Student: The target is a peptidase C51 domain-containing protein from Methylacidiphilum: MGKKSFYNILLFLFLSYNVSMNEGSYPSITALHGEALLPSFDDLYLKSSGGNKKNETLSSRIYLITLNSVGMDTGSFPGGGIYSSAAAVSKILSQALEIPLKIPYIADLYDWLKAHAILIKKPSELISGDIIISPSSRDVQGHVGIIGERISERPDFAIYSNSLDSCLFLKNWTLSRWREYFEKDLKLNVYYFRLLKPLPQSTSNGS

The starting antibody Fv is: VH: QVQLVQSGAEVKKPGASVKVSCKAFGYTFTNYDIHWVRQAPGQGLEWVGWIIPEDGETNYAQKFQGRVTMTRDTSISTAYMELSRLRSDDTAVYYCARAQPQGQVLDIWGQGTMVTVSS VL: DIQMTQSPSSVSASVGDRVTIACRASESIRRALNWYQQRPGKAPQLLIYAASFRASGVPSRFSGSGSGTDFTLTINSLQPEDFATYYCQQTKDGTATFGGGTKLEIK

A model of the two together, with the target as the first chain:
Amino acid sequence: MGKKSFYNILLFLFLSYNVSMNEGSYPSITALHGEALLPSFDDLYLKSSGGNKKNETLSSRIYLITLNSVGMDTGSFPGGGIYSSAAAVSKILSQALEIPLKIPYIADLYDWLKAHAILIKKPSELISGDIIISPSSRDVQGHVGIIGERISERPDFAIYSNSLDSCLFLKNWTLSRWREYFEKDLKLNVYYFRLLKPLPQSTSNGS
Amino acid sequence: QVQLVQSGAEVKKPGASVKVSCKAFGYTFTNYDIHWVRQAPGQGLEWVGWIIPEDGETNYAQKFQGRVTMTRDTSISTAYMELSRLRSDDTAVYYCARAQPQGQVLDIWGQGTMVTVSS
Amino acid sequence: DIQMTQSPSSVSASVGDRVTIACRASESIRRALNWYQQRPGKAPQLLIYAASFRASGVPSRFSGSGSGTDFTLTINSLQPEDFATYYCQQTKDGTATFGGGTKLEIK
């Protein structure tokens, strides 16, 4: 009854927001890298107080945008679709936070998450919308994704991330597969992060 | 060491069935898909299908639909492929192979199981 | 439904030669293409994945390229152990179709 209408409204808002964010190509990564391209989260939150999602947490909004991003073509993103996991995740976070967030490198996204999110130390505490990241080492390419839904028969989660072979954002991992491949086989660290800031809320005065 | 070890060679008559096993070592069996690929003598590789050990979901090549059944026993980290109503042109080496999550890349192969179908 | 056409079906070459093997998909598979090497009497081994990434332990004389429908495997400075059969494989759409193979023989 109201869910279909609600989804249509959310889809319209996402399309309008995405068109505004995507009217130009991404700026040069080099030009944005190393600057304070990310103003303080509190400053941006104060300036972008237009959202009106009273019952939505930031984690649930990240998860919803993640689901709606399945099939997103990353071929034109920084990293050329092959190395575009950070670009894809930062685009999702940009939409969820309603700020211009363009972080094309895993190392920079890891630093950003350390500065703006809380570290979740125990996998048992994960929720949908948390960010999973394995930073690259010298000779080993890392990866970043979004924690999705629980897998009902075991303590595991679906994970959504960029797929280097298709250059699409997909539901392509589970937590246990991620840990076995990146942590056990590739000897990379695995970190979990949660963004806690409330979404900006729109006033209903003029809209 | 990560490896897949298959059951031994089989000789069968036309019309019979064969069941080949593939035991996984050195990794979490339910984390990786298992593909079956066959190769007739002097011929190329032919994909038979895959199984997801986590939930038992399968996908078979159209050519084998209705004659192949893939199963697994997660308690002993073993996948199985059963092929029924055997014909002489089913004579082949049957491989199991582990697929990485990215790109269904067959990174570890079993040693192969020769199945000979003759009267 | 995706058909993989591999050419040539065989090639004769000498140690030290450069060899190029082609693989064509009937529709775009982006970069969902893997290459395998099979030495006589052995199981296939992964060589290249996602069109251009070398598997662990694969010598740098092997390189892959292409995207979409047209792909190549190049072997620079052939070694005696490279005389084998090479297969491409597409992995788009949850299936795994192999090309017909290219047998690389010593001249």

All structures and binding changes here are computed, with none confirmed by measurement.

Numbering each chain sequentially, do the heavy-chain substitutions H:Asn31Lys and H:Tyr32Asn cost us any binding?

Tutor: Yes, predicted binding falls sharply. H:Asn31 hydrogen-bonds to target Ser176 and Glu180, and H:Tyr32 to target Asp185. The replacements may have the wrong reach for those bonds, but this design cannot be placed reliably.

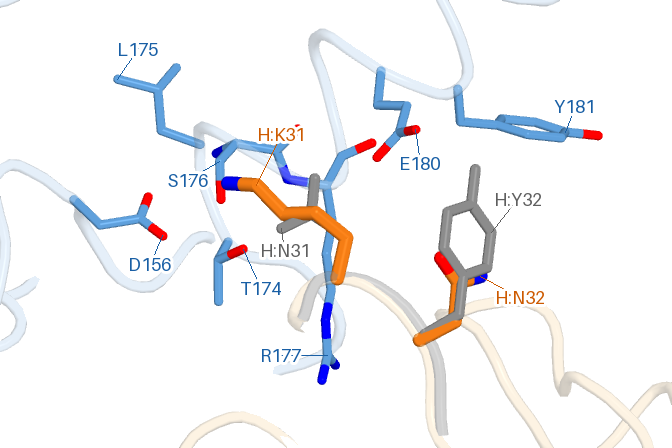
H:Asn31Lys and H:Tyr32Asn overlaid on the starting pose, with old side chains gray, new ones orange, and target residues including Ser176 and Glu180 blue. Only one of the repeated predictions is pictured each time, with dashes for its possible hydrogen bonds; the text follows the consensus of the predictions, so the two can differ.

Student: Would H:Ile52Asp with H:Gly103Arg bind any differently from the parent, our best design so far?

Tutor: Yes, far more weakly in the prediction, with no dependable pose. The H:Gly103 backbone hydrogen-bonds to target Asp165, while H:Ile52 only grazes target Arg177. Arginine might crowd the glycine's site, though neither substitution is isolated.

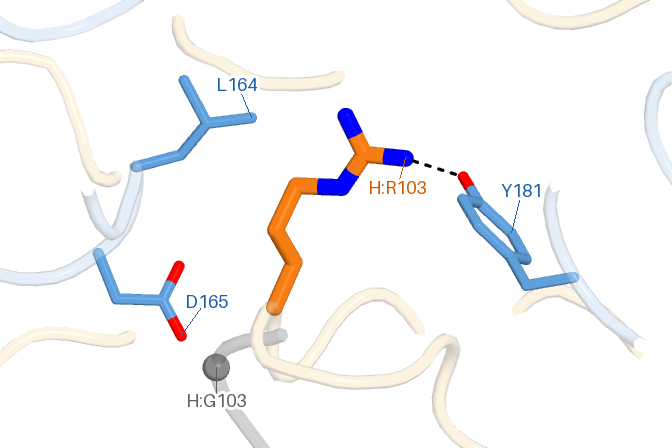
H:Gly103Arg beside target Leu164, Asp165 and Tyr181.

Student: Can you tell me whether H:Asn31Tyr with light-chain L:Arg30Gln damages the interface?

Tutor: Yes, predicted binding suffers badly. Glutamine lacks the charge for L:Arg30's salt bridge to target Asp73, and tyrosine may be too bulky for H:Asn31's hydrogen-bond network. The new contacts are uncertain.

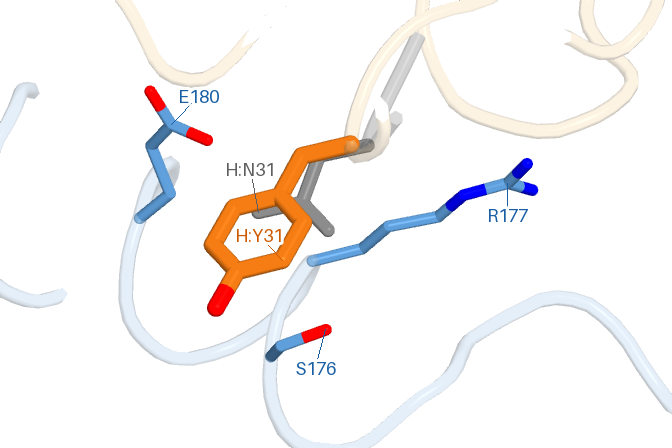
H:Asn31Tyr overlaid on the parent's pose near target Ser176, Arg177 and Glu180.

Student: Do H:Glu54Asp, H:Gln100Asn and L:Phe53Gln cost us anything?

Tutor: Yes, a large loss is predicted, without a trustworthy pose. H:Glu54 pairs with target Arg154 and Arg177, H:Gln100 rests against target Tyr181, and L:Phe53 against target Ile82 and Tyr83. Shortening two side chains and making the third polar could weaken any of these.

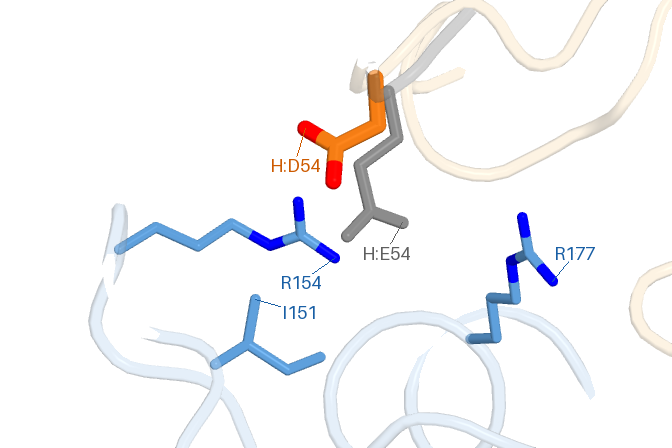
H:Glu54Asp overlaid on the parent's pose near target Arg154 and Arg177.

Student: Would H:Pro101Ile with L:Arg30Leu bind any differently?

Tutor: Yes, much more weakly as modelled, and its placement is unclear. H:Pro101 lies against target Trp173 and Arg177 and may stiffen its loop. Isoleucine gives up that constraint, while leucine cannot form the salt bridge to target Asp73.

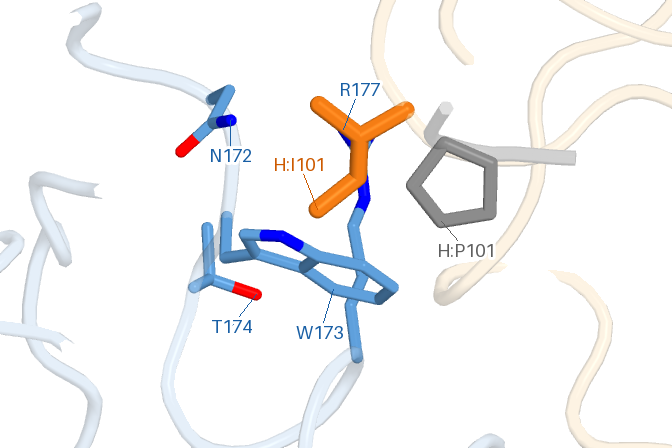
H:Pro101Ile overlaid on the parent's pose near target Trp173 and Arg177.

Student: Do H:Thr28Tyr, L:Phe53Met and L:Thr91Tyr damage the interface?

Tutor: Yes, binding is expected to suffer greatly. H:Thr28 hydrogen-bonds to target Glu180, L:Phe53 covers target Ile82 and Tyr83, and L:Thr91 brushes target Asp165. The added rings may not fit, but without a reliable pose the cause stays open.

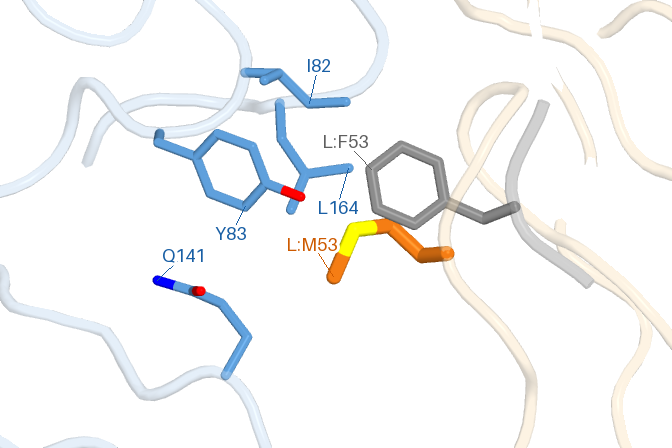
L:Phe53Met beside target Ile82, Tyr83, Gln141 and Leu164.

Student: Does H:Glu54Tyr alone cost us binding?

Tutor: Yes, a great deal in the prediction, and no convincing pose emerges. Neutral tyrosine cannot replace glutamate's salt bridges to target Arg154 and Arg177, suggesting that this parent needs the charge or cannot accommodate the ring.

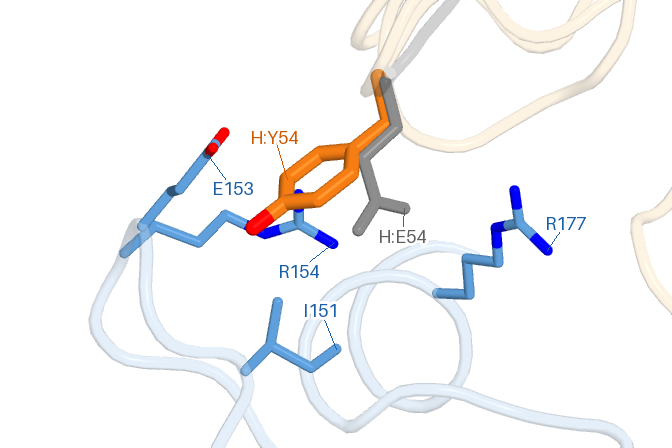
H:Glu54Tyr overlaid on the parent's pose near target Arg154 and Arg177.

Student: Would H:Gln104Lys bind any differently from the parent?

Tutor: Yes, more strongly by prediction, so it becomes the parent. Neither the glutamine nor the lysine steadily touches the target here, so the contacts don't explain the gain.

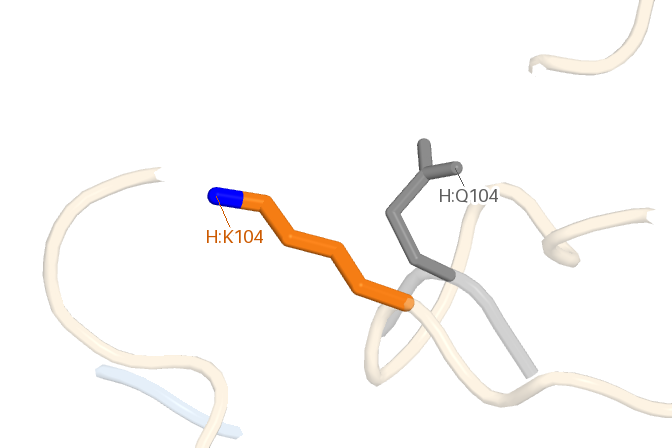
H:Gln104Lys, with no target residue near enough to draw.

Student: Can you tell me whether H:Asp33Arg with H:Gln100Asp damages the interface?

Tutor: Yes, modelled binding suffers severely, leaving the pose uncertain. H:Asp33 forms a salt bridge with target Arg177, so reversing its charge may cause repulsion. Aspartate may also be a poor substitute for H:Gln100 against the ring of target Tyr181.

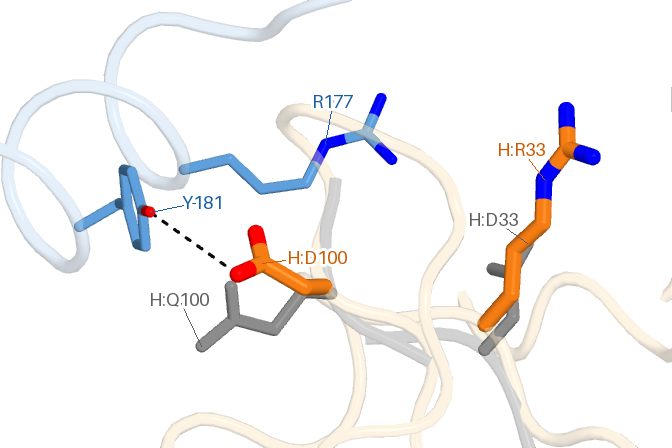
H:Gln100Asp and H:Asp33Arg beside target Arg177 and Tyr181.

Student: Is there a cost to H:Ile52Asp with H:Asp107Asn?

Tutor: No, predicted binding improves, and both carry forward. Where isoleucine grazes target Arg177, H:Asp52 forms salt bridges with it and target Lys3. That lysine also meets H:Asp33 and H:Trp50, and the H:Thr30 backbone bonds to target Arg177. Neither residue at H:107 makes steady contact, though an indirect contribution is possible. The earlier loss involving H:Ile52Asp now points toward H:Gly103Arg, albeit in another parent.

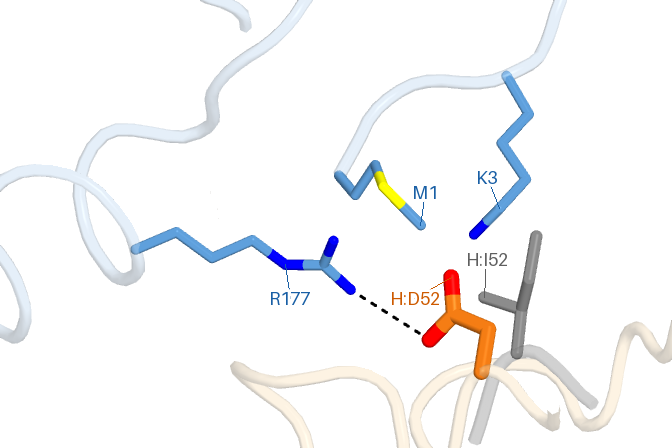
H:Ile52Asp beside target Met1, Lys3 and Arg177.

Student: Would H:Tyr27Leu, H:Tyr32Phe and L:Ala50Tyr change binding?

Tutor: Yes, it is computed to be far weaker, with no settled pose. Phenylalanine lacks the hydroxyl for H:Tyr32's bond to target Asp185. H:Tyr27 only skims target Glu180 and Lys184, and L:Ala50 skims target Leu164, where a tyrosine could crowd the interface.

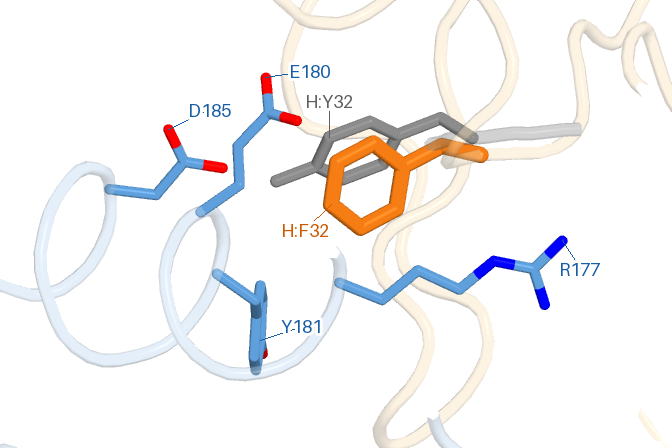
H:Tyr32Phe beside target Glu180, Tyr181 and Asp185.

Student: Do H:Asp52Tyr, H:Gln102Leu and H:Gly103Asp harm the interface?

Tutor: Yes, predicted binding suffers. H:Tyr52 trades salt bridges for packing against target Arg177, which also loses its bonds to H:Thr30 and H:Glu54. H:Leu102 keeps glutamine's contacts with target Leu164, Trp173, Tyr181 and Phe182 and adds His143. H:Asp103 grazes target Tyr181 instead of Leu164 and Asp165. An acid near target Asp165 may be unfavorable, but the effects can't be separated.

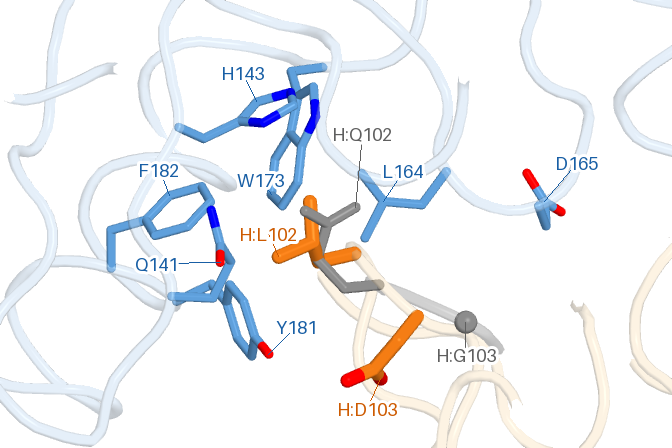
H:Gln102Leu and H:Gly103Asp among target His143, Leu164, Asp165, Trp173 and Tyr181.

Student: Does H:Arg98Tyr cost us anything?

Tutor: Yes, modelled binding drops. Arginine forms a salt bridge with target Asp185, whereas tyrosine finds no lasting contact. The pose shifts and H:Trp50 leaves target Lys3, so the charge pair probably helps position the binder.

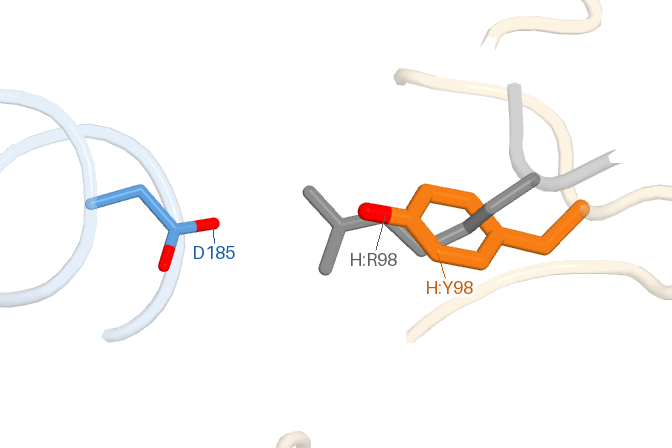
H:Arg98Tyr beside target Asp185.

Student: Would H:Trp50Ser, H:Gln102Trp and L:Arg30Met leave binding any different?

Tutor: Yes, much weaker by prediction, with no credible placement. Serine removes the ring that meets target Lys3, methionine removes the charge facing target Asp73, and tryptophan may overfill H:Gln102's site by target Trp173. Any of these could contribute.

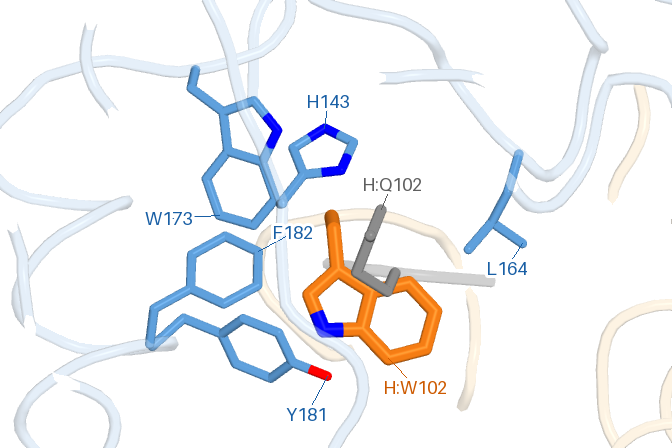
H:Gln102Trp overlaid on the parent's pose near target Leu164, Trp173, Tyr181 and Phe182.

Student: Can you tell me whether H:Asp33Tyr, H:Gln102His and H:Val105Gly damage the interface?

Tutor: They are predicted to benefit binding, and this design becomes the parent. H:His102 keeps glutamine's partners and adds target His143, plausibly because a compact ring suits that aromatic patch. H:Tyr33 gives up the salt bridge to target Lys3 and brushes target Arg177, while H:105 makes no steady contact before or after.

Elsewhere, L:Arg31 engages target Asp165 and L:Ala50 settles against target Leu164, while H:Trp50 and L:Phe53 lose target Lys3 and Tyr83, respectively. No single substitution can take the credit, especially as H:Leu102 also reaches target His143 in a design that fares worse.

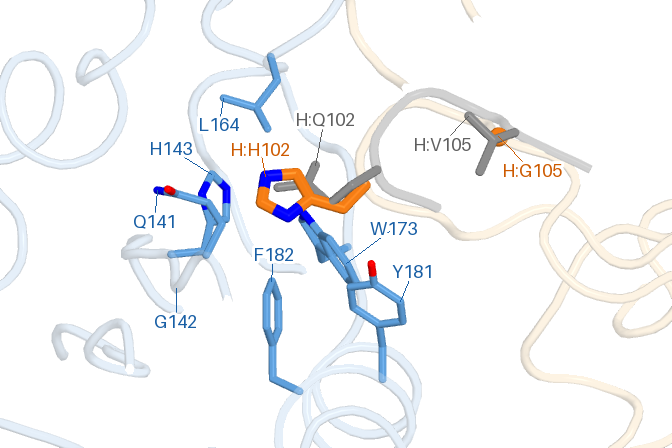
H:Gln102His and H:Val105Gly with target His143, Leu164, Trp173, Tyr181 and Phe182.

Student: Do H:Asp52Tyr and H:Gln100Phe cost us binding?

Tutor: Yes, the predicted loss is large. Target Arg177 loses its salt bridge to H:Asp52 and its bond to H:Thr30. Phenylalanine lies against target Tyr181 just as glutamine does, so the contacts reveal no penalty there.

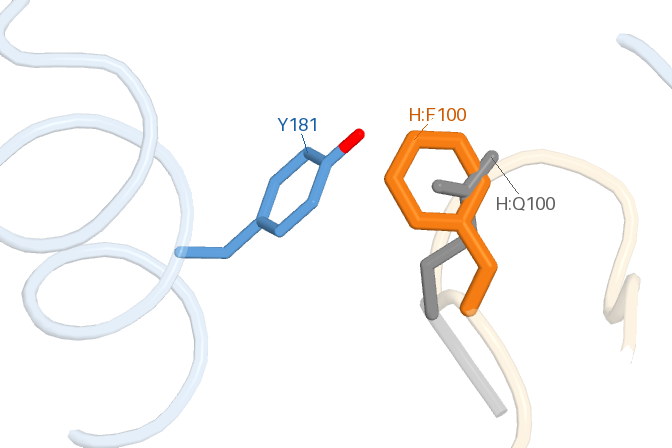
H:Gln100Phe beside target Tyr181.

Student: Would H:Asp52Tyr alone bind any differently?

Tutor: No, essentially no differently as modelled, and the parent stays. The salt bridge gives way to a glancing contact, and the backbone bond to target Arg177 passes from H:Thr30 to H:Asn31. The bridge therefore seems dispensable here, which implicates H:Gln100Phe in the preceding loss, at least alongside H:Tyr52.

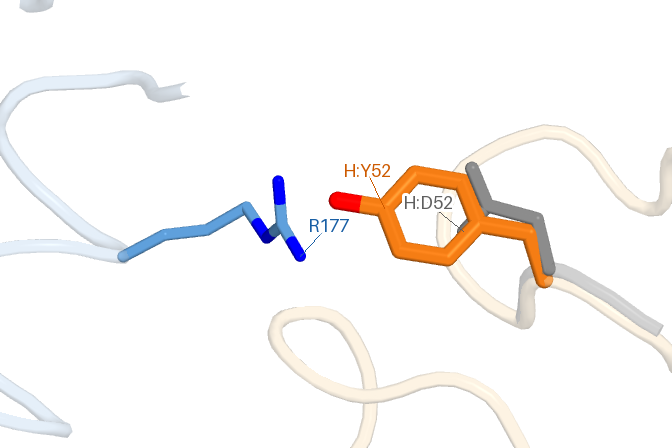
H:Asp52Tyr beside target Arg177.

Student: Which design is best overall?

Tutor: The one carrying H:Asp33Tyr, H:Ile52Asp, H:Gln102His, H:Gln104Lys, H:Val105Gly and H:Asp107Asn. It is predicted to bind far better than the start, with moderate confidence in its interface: VH: QVQLVQSGAEVKKPGASVKVSCKAFGYTFTNYYIHWVRQAPGQGLEWVGWIDPEDGETNYAQKFQGRVTMTRDTSISTAYMELSRLRSDDTAVYYCARAQPHGKGLNIWGQGTMVTVSS VL: DIQMTQSPSSVSASVGDRVTIACRASESIRRALNWYQQRPGKAPQLLIYAASFRASGVPSRFSGSGSGTDFTLTINSLQPEDFATYYCQQTKDGTATFGGGTKLEIK

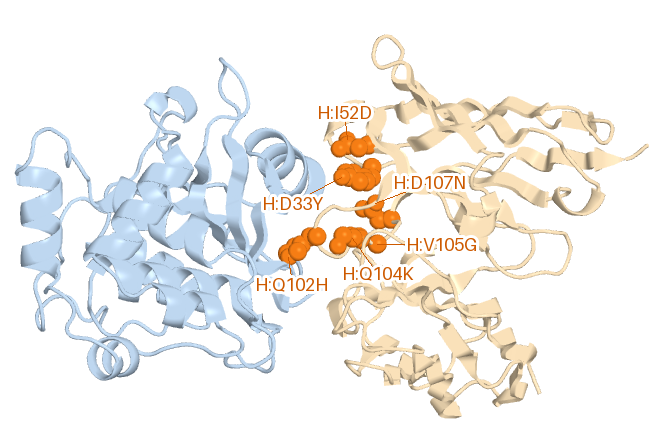
The final complex, with the target pale blue, the binder pale orange and the changed side chains as orange spheres.

Student: So what does this target want from a binder?

Tutor: The predictions favor modestly sized side chains against target Leu164, Trp173, Tyr181 and Phe182, supplied by H:Gln100, H:Pro101 and H:His102. Around that patch they favor complementary charges: H:Arg98 for target Asp185, L:Arg30 for target Asp73, and H:Lys104, which pairs with target Asp165 in the final model. H:Asp52 pairs with target Arg177, although tyrosine does about as well.

They also favor keeping the hydroxyls of H:Thr28 and H:Tyr32 for target Glu180 and Asp185, the backbone bonds from L:Arg31 and L:Ala32 to target Asp165, and the hydrophobic L:Phe53 against target Ile82.

The clearest things to avoid are tyrosine at H:98 or H:54, each unfavorable alone, though the H:Glu54 salt bridges don't persist in the final model. With less certainty, because they come in combinations, the predictions also disfavor replacing H:Asn31, H:Gln100 or L:Arg30, or putting a charged side chain in place of H:Gly103.